# A nanobody against an anti-sigma regulatory factor

Let's begin with the starting design, a nanobody of 121 residues, and how it sits on its target, an anti-sigma regulatory factor (Ser/Thr protein kinase) from Actinoplanes.

The target: MKRRPPGTIEGMTVWKVWRPPPVDEHIAAWTIDEPPGLQSLRAALLRAVADRADFVAADTEDLAERLVIVATELAGNALRHSRPPTVVALLRSDGHLVLDVLDNDPRSAPTVERRAPGAGGLGLQLTERLAQEVGWYATDGGKHVWAMFSLSGS

The starting nanobody: QVQLVESGGGSVQAGGSLRLSCAASGVTISNQAMGWFRQAPGKQREFVAAILGSSGRTYYADSVKGRFTITRDNAKNTMYLQMDSLKPEDTAVYYCNAFYEDGGGTVGDYWGQGTQVTVSS

Co-folded model of the target and the binder:
């Protein structure tokens, strides 16, 4: 398994501060203003994966399910702990998909000591197991929390 | 209307076993990603286990690997968490959770009410 091990504080997982690999395609992006928008996001992600004939995954239904779970967790956490809107982007990087969630908190300087975001549906710990790589980084507009998935089927 | 109802919690001594149930209504669980979370007093809710709808693949928190097993019984529309070799650190309220799409196009993030598990030394 090539997964980067996460850090731990008081039994909680702390994701590393780093950027995803360079992106070569912006597939779609969605702006979520409030929690009911998460239902629309899940439907839109399923559709985006289903509409891409060039996605060659051994188990496309499994990939779509993992993407939906992770996107909902990351966006839900951003909505609970930051100021809307949050932006979810689906990106492609060299045989991988990347979910990138903009957490619009203007106060955030990321620290490796921060506790995992509050409980969402399946939590950050499950996200780490569903994704190949995870991480986050800061920008002037907030922070980006991201997860990467292999198109080669798992 | 989707409802998830946990049961099977209780008190046991360390080393004992419990089986938690999450009975679902208003949704067919066989195609849904589902999971268990727990919250100990004074701590944040943490992931315990999950089972994917499409593949049936299971995932576990490191703290419970080898001791807990998540399963589904599709005929009873119920998810289970078999908890063996229980430790005092497993003391928490346990919640089931589902992401799902039903045939009517409804998508949701649903939680049960929780069931208490207490493990004494």
């Amino acid at each position: 398994m090539k997964r980067r091990p996460p850090g731990t504080i008081e039994g909680m997982t702390v994701w590393k501060v780093w950027r995803p690999p360079p992106v070569d395609e912006h597939i779609a992006a969605w702006t979520i203003d409030e929690p009911p928008g998460l239902q629309s996001l899940r439907a839109a992600l399923l559709r985006a994966v289903a509409d891409r004939a060039d996605f060659v995954a051994a188990d496309t239904e499994d990939l779509a399910e993992r993407l939906v779970i992770v996107a909902t967790e990351l966006a839900g956490n951003a909505l609970r702990h930051s100021r809307p809107p949050t932006v979810v982007a689906l990106l492609r990087s060299d045989g991988h998909l990347v979910l990138d969630v903009l957490d619009n908190d203007p106060r955030s300087a990321p620290t490796v000591e921060r506790r995992a975001p509050g409980a969402g549906g399946l939590g950050l710990q499950l996200t780490e197991r569903l994704a190949q790589e995870v991480g986050w980084y800061a920008t002037d507009g907030g922070k980006h929390v991201w997860a990467m998935f292999s198109l080669s089927g798992s | 209307q989707v409802q998830l109802v946990e049961s099977g919690g209780g008190s046991v001594q360390a080393g004992g076993s419990l089986r938690l149930s999450c009975a679902a209504s208003g949704v067919t669980i066989s195609n849904q990603a589902m999971g268990w979370f727990r919250q100990a007093p004074g701590k944040q809710r943490e992931f315990v286990a999950a089972i994917l709808g499409s593949s049936g693949r299971t995932y576990y928190a490191d703290s419970v690997k080898g001791r807990f097993t998540i399963t589904r019984d599709n005929a009873k529309n119920t998810m289970y968490l078999q908890m063996d070799s229980l430790k005092p650190e497993d003391t928490a309220v346990y919640y089931c959770n589902a992401f799902y799409e039903d045939g009517g196009g409804t998508v949701g993030d649903y939680w049960g009410q929780g069931t208490q598990v207490t493990v004494s030394s």

Every structure here is a prediction, and every verdict on binding is inferred from those predictions without any measurement. Numbering runs sequentially along each chain, rather than by an antibody scheme.

The nanobody's CDR2 lies against a target helix bearing Asp62, Glu65 and Arg66. Its framework residues Phe37, Phe47 and Trp111 cover the target's stretch from Gly120 to Leu126, while Phe99 in CDR3 rests on the target's Thr72. We compare each variant with the parent, the best design so far.

## V107I

With V107I in CDR3, the variant is level with the parent by the score. Neither valine nor isoleucine holds a steady target contact here, so the extra carbon seems to have little to do. We keep the parent.

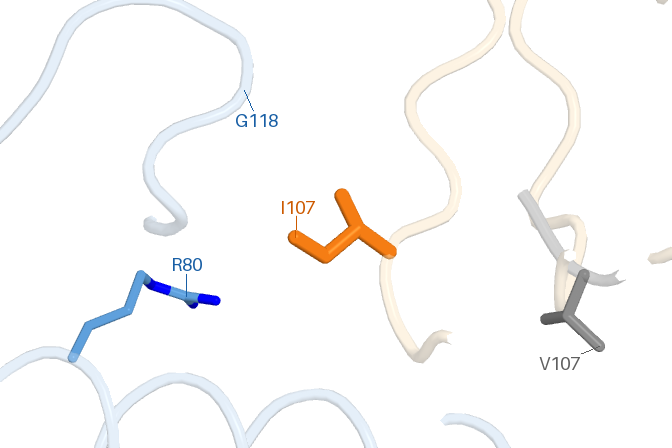
V107I near the target's Arg80 and Gly118, with the old side chain gray, the new one orange and target residues blue. Throughout, dashed lines are the polar contacts of just the one model drawn; some don't hold up in repeat predictions, and the text doesn't count them.

## S55T

S55T, in CDR2, is far superior by the score. Serine hydrogen-bonds to the target's Asp62. Threonine instead packs against its Glu61 and Glu65 and hydrogen-bonds to Glu65 through both backbone and side chain. The nanobody's Leu52 also gains the target's Ile69. Threonine keeps a hydroxyl and adds a methyl, which plausibly seats the loop more snugly on this acidic helix. This becomes the parent.

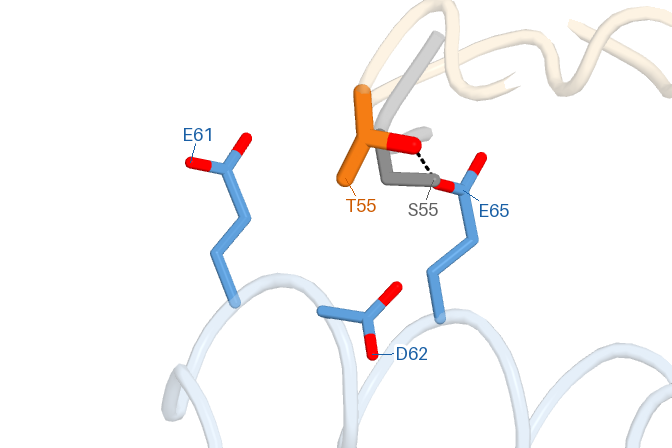
S55T beside the target's Glu61, Asp62 and Glu65.

## A50I, F99Y, G105S and D109L

Together, A50I in CDR2 and F99Y, G105S and D109L in CDR3 are far inferior by the score. Ile50 packs on the target's Leu126, and Tyr99 hydrogen-bonds to its Glu73 but loses Thr72, Leu122 and Gly123. Ser105 only grazes the surface. Leu109 gives up aspartate's hydrogen bond to the target's Leu122 backbone, and the pose shifts. We can't divide the blame from this variant, and the parent stays.

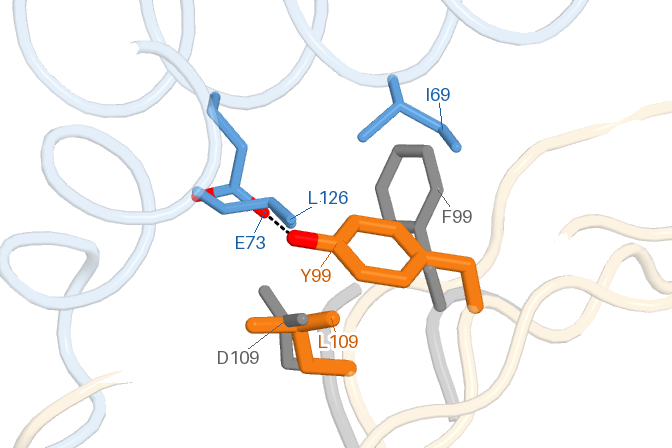
F99Y and D109L, with the target's Ile69, Glu73 and Leu126.

## S54L

The score rates S54L, in CDR2, as superior. Leucine trades serine's hydrogen bond to the target's Glu61 for packing on that residue, and preserves the contacts with Glu65. Glutamate has a hydrocarbon stem beneath its charge, and covering it may be worth more than an exposed hydrogen bond. We carry Leu54 forward.

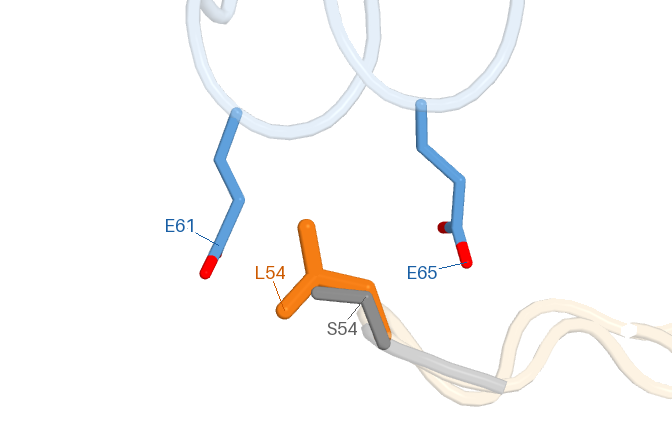
S54L against the target's Glu61 and Glu65.

## N31W

N31W, in CDR1, leaves the score essentially unchanged. Asparagine only brushes the target's Arg42, and tryptophan finds no lasting partner. The neighboring Gln32 picks up the target's Thr72, to no net benefit, so Asn31 remains.

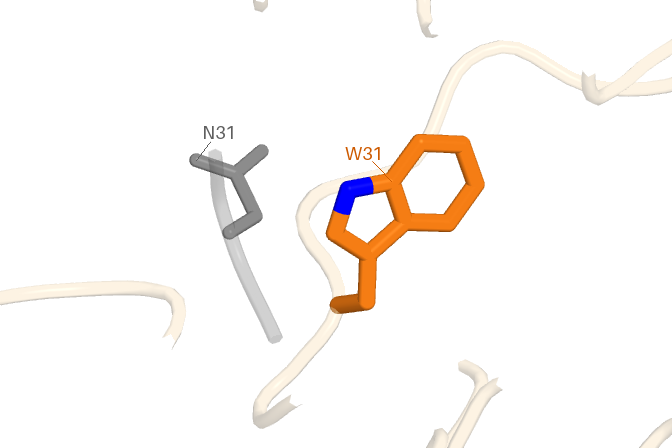
N31W, with no target residue close enough to draw.

## L52Y

Next is L52Y in CDR2, far inferior by the score. Leucine packs among the target's Glu65, Ile69 and Leu126. Tyrosine loses Leu126, adds Arg66 and Leu130, and hydrogen-bonds to the target's Asp62. Meanwhile, the nanobody's Gly53 loses its backbone bond to Glu65, and Leu54 loses its packing. The ring probably gains its contacts by disturbing the rest of the loop. Leucine stays.

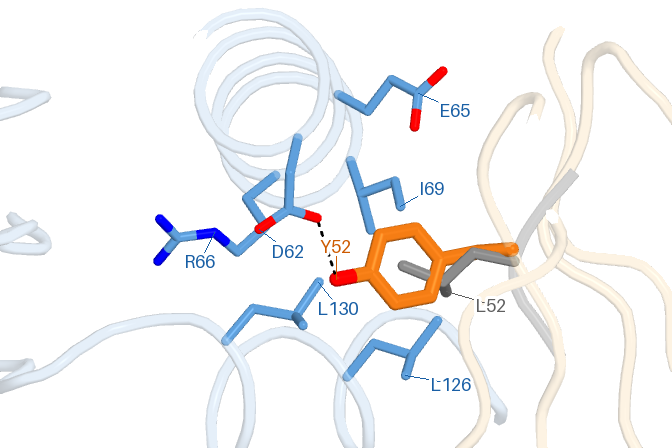
L52Y among the target's Asp62, Glu65, Arg66, Ile69, Leu126 and Leu130.

## G53R

One position along, G53R proves far inferior to the parent by the score. The backbone bond to the target's Glu65 survives, but arginine forms no salt bridge despite the acids nearby. The pose shifts, and the nanobody's Leu52 leaves the target's Ile69. Perhaps this turn needs glycine's small size or flexibility. We retain Gly53.

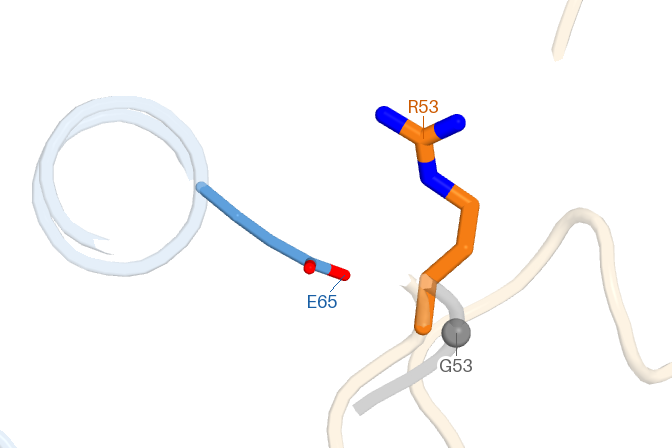
G53R beside the target's Glu65.

## E101F

E101F, in CDR3, ties with the parent by the score. Glutamate skims the target's Pro35 and Gln39, whereas phenylalanine packs on its Arg42, Val68 and Thr72. The contacts don't explain why that brings no gain. The parent is unchanged.

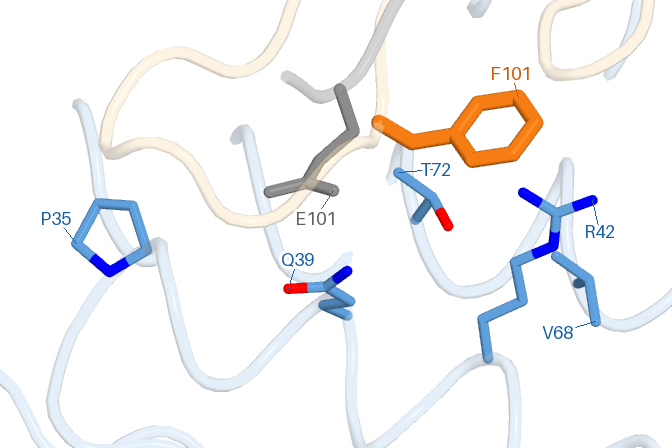
E101F with the target's Pro35, Gln39, Arg42, Val68 and Thr72.

## T55H

Back in CDR2, T55H is inferior by the score. Threonine packs on the target's Glu61, Asp62 and Glu65 and hydrogen-bonds to Glu65. Histidine makes only glancing contact with the two glutamates. Its ring can form hydrogen bonds, but apparently doesn't fit where the compact hydroxyl does. Threonine stays.

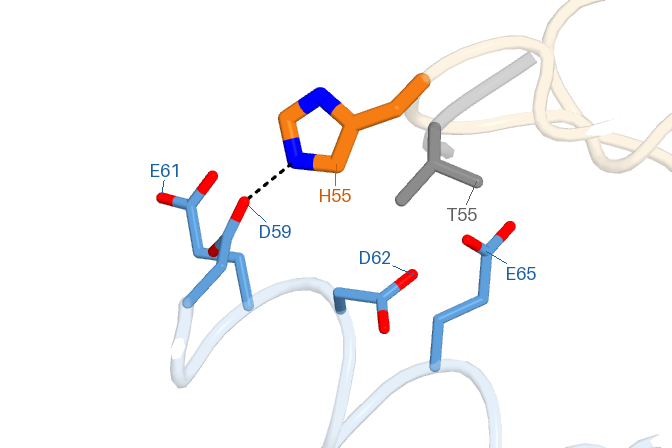
T55H near the target's Asp59, Glu61, Asp62 and Glu65.

## L52V, T55H, Y59V and V107T

Combining L52V, T55H and Y59V in CDR2 with V107T in CDR3 gives a variant inferior by the score. Val52 and His55 both lose the target's Glu65, though His55 bonds to Glu61. Val59 keeps the target's Arg129 but loses Leu130. Thr107 holds Thr72 and Arg80 but drops Leu38, all of which valine contacts in this parent. T55H is unfavorable alone, so the other mutations are hard to judge. None is kept.

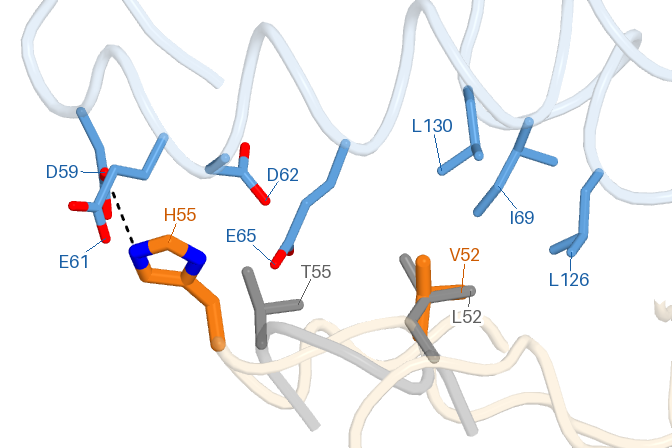
T55H and L52V, with target residues including Glu61, Glu65, Ile69 and Leu126.

## L54F, Y59D, F99A and G105P

By the score, L54F and Y59D in CDR2 with F99A and G105P in CDR3 make an inferior variant. Asp59 forms a salt bridge with the target's Arg129 but releases Leu130, and Phe54 loses Glu61. Ala99 retains only Leu122 from phenylalanine's broad patch, while Pro105 stays peripheral. Lost packing may outweigh the new charge pair, although no mutation is isolated. We keep the parent.

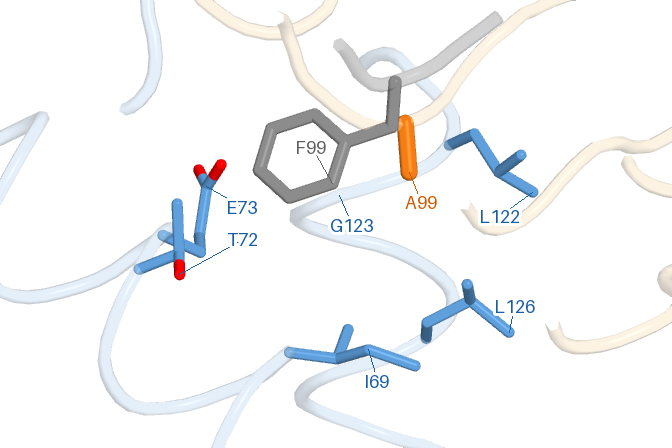
F99A with the target's Ile69, Thr72, Glu73, Leu122, Gly123 and Leu126.

## L54F

On its own, L54F scores about the same as the parent. Like leucine, phenylalanine packs on the target's Glu61 and Glu65 and keeps the backbone bond, though the adjacent Thr55 loses some packing. Either hydrophobic side chain seems to serve, suggesting that the previous loss involves the other mutations. Leu54 remains.

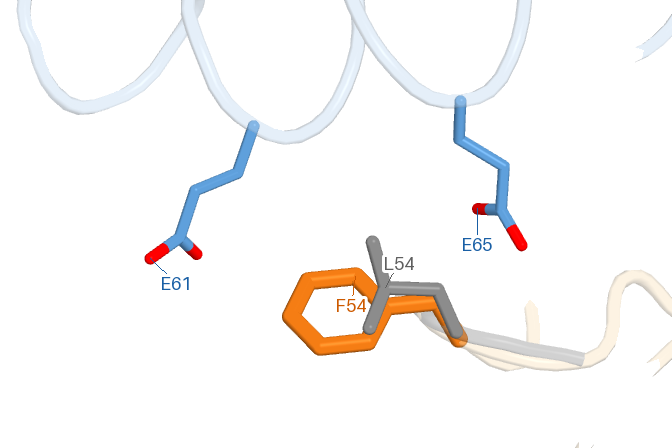
L54F against the target's Glu61 and Glu65.

## Y59F

Removing a CDR2 hydroxyl with Y59F makes no real difference to the score. The ring still rests on the target's Arg129 and Leu130 and now reaches Leu126, so the hydroxyl looks dispensable. Tyr59 stays.

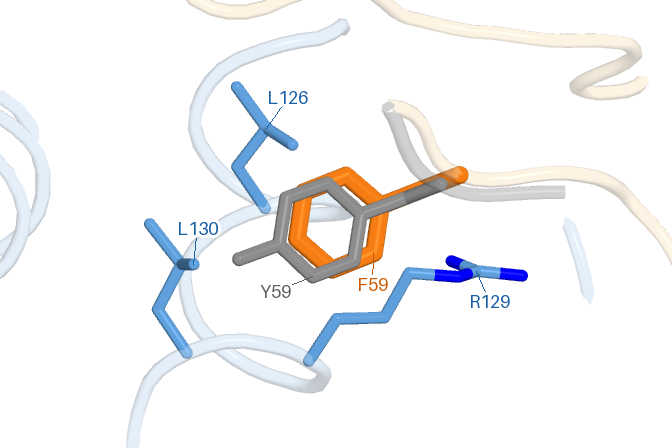
Y59F beside the target's Leu126, Arg129 and Leu130.

## Q32L, L54S, T55G and D102T

Q32L in CDR1, L54S and T55G in CDR2, and D102T in CDR3 come out far inferior by the score. Gly55 loses all of threonine's steady contacts, and Ser54 no longer packs on the target's Glu65. Leu32 has no steady partner, Thr102 hardly reaches the target, and the pose shifts. The CDR2 mutations are likely suspects, given the earlier single changes there. We discard the set.

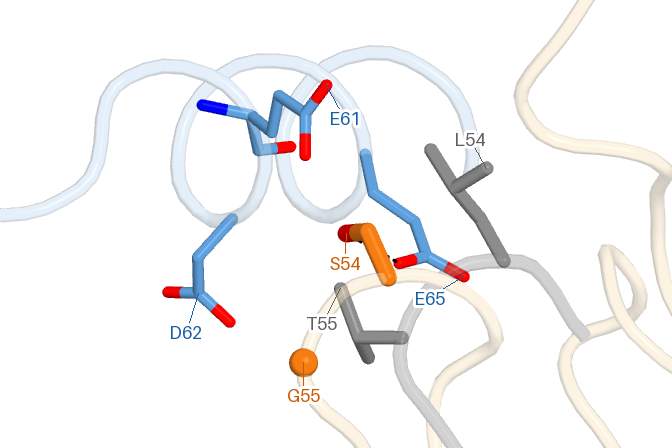
L54S and T55G near the target's Glu61, Asp62 and Glu65.

## D109L

Taken alone, the CDR3 mutation D109L is far inferior by the score. Aspartate packs on the target's Gly121 and hydrogen-bonds to the backbone of Leu122. Leucine's side chain cannot make that bond and finds no steady contact. The pose shifts, suggesting that this polar link helps position the parent. This mutation could also account for much of the loss in the earlier set containing it. Asp109 stays.

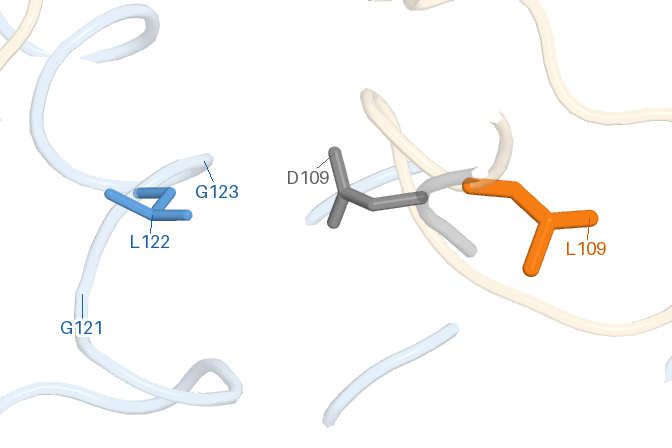
D109L near the target's Gly121, Leu122 and Gly123.

## T55E

T55E, in CDR2, is far inferior by the score. Threonine's contacts have no counterpart to inspect, because the variant cannot be placed on the target with confidence. A longer, negative side chain facing the target's Glu61, Asp62 and Glu65 would plausibly be repelled. We keep Thr55.

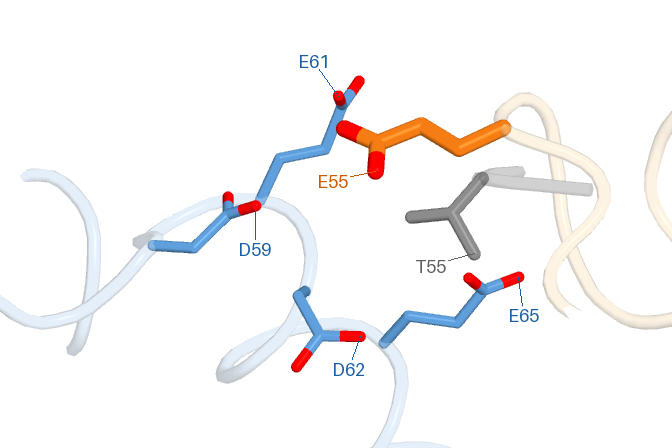
T55E laid onto the parent's pose, near the target's Asp59, Glu61, Asp62 and Glu65.

## I29G, F99L, E101F and T106D

With I29G in CDR1 and F99L, E101F and T106D in CDR3, we get a variant superior by the score. Position 29 has no steady contact before or after. Leu99 keeps only the target's Leu122, while Phe101 packs on its Leu38, Gln39 and Arg42. Asp106, replacing an unengaged threonine, meets the target's Pro35 and forms a salt bridge with Arg80.

The nanobody's Gln32 gains the target's Ile69 and Thr72, and its Asn97 takes over from Asp109 in bonding to the Leu122 backbone. E101F alone is neutral, and the others are never isolated, so the credit belongs to the set. All four enter the new parent.

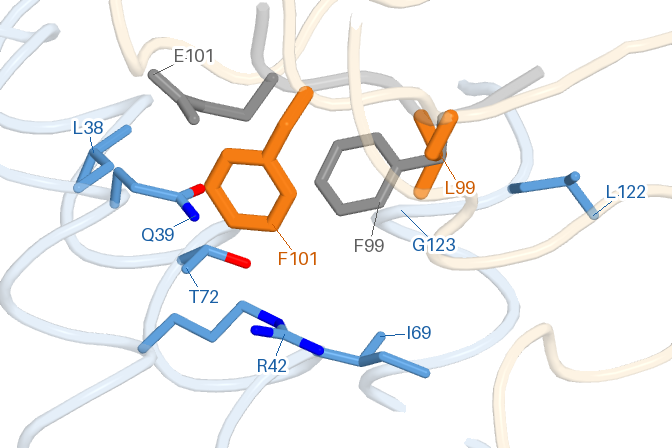
F99L and E101F, with target residues including Leu38, Gln39, Arg42 and Leu122.

## L54F, T55Q, L99P and G105N

The score places L54F and T55Q in CDR2, combined with L99P and G105N in CDR3, as far inferior. Gln55 loses threonine's hold on the acidic helix, and Phe54 loses the target's Glu61. Pro99 still touches Leu122, but Asn105 lacks glycine's backbone bond to the target's Gln39. The pose shifts. Replacing Thr55 is a plausible cause, though not a proven one, and the parent stands.

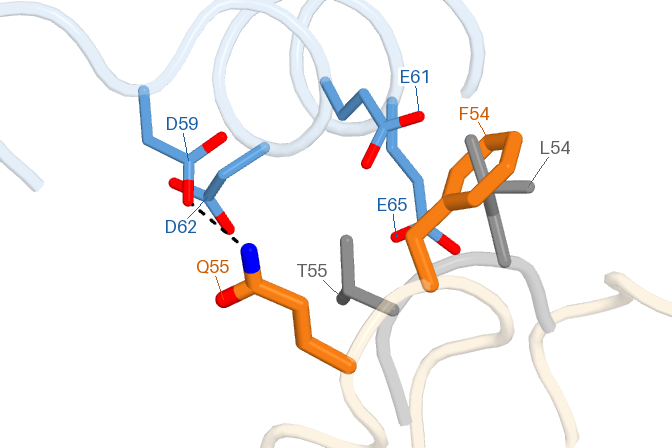
T55Q and L54F near the target's Asp59, Glu61, Asp62 and Glu65.

## The resulting design

The best design overall carries I29G, S54L, S55T, F99L, E101F and T106D. It is far superior to the start by the score, and its interface is predicted with confidence.

Its sequence: QVQLVESGGGSVQAGGSLRLSCAASGVTGSNQAMGWFRQAPGKQREFVAAILGLTGRTYYADSVKGRFTITRDNAKNTMYLQMDSLKPEDTAVYYCNALYFDGGGDVGDYWGQGTQVTVSS

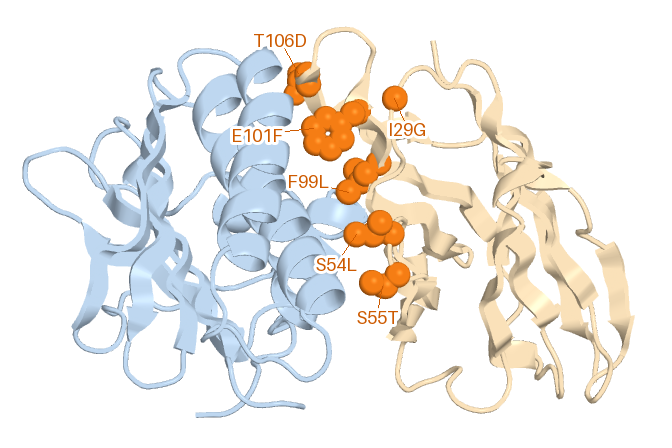
The whole complex, with the target pale blue, the nanobody pale orange and side chains that differ from the start as orange spheres.

## What this target wants

The predictions favor a close fit between CDR2 and the target's acidic helix around Glu65. That means leucine at nanobody position 52, glycine at 53, a hydrophobic leucine or phenylalanine at 54, and above all threonine at 55. Either tyrosine or phenylalanine serves at 59, against the target's Leu130.

Around the target's Gly121 and Leu122, they favor packing from the nanobody's Phe37, Phe47, Leu99 and Trp111, plus a polar side chain bonded to the Leu122 backbone, whether Asp109 or Asn97. The nanobody's Phe101 on the target's Leu38, Gln39 and Arg42, and its Asp106 paired with Arg80, are supported only as part of a combination.

The models argue against bulky replacements at nanobody positions 52 and 53, large or acidic side chains at 55, and leucine at 109. Extra contacts alone don't promise stronger predicted binding. They count for little when the pose shifts and the nanobody's Leu52 slips off the target's Ile69.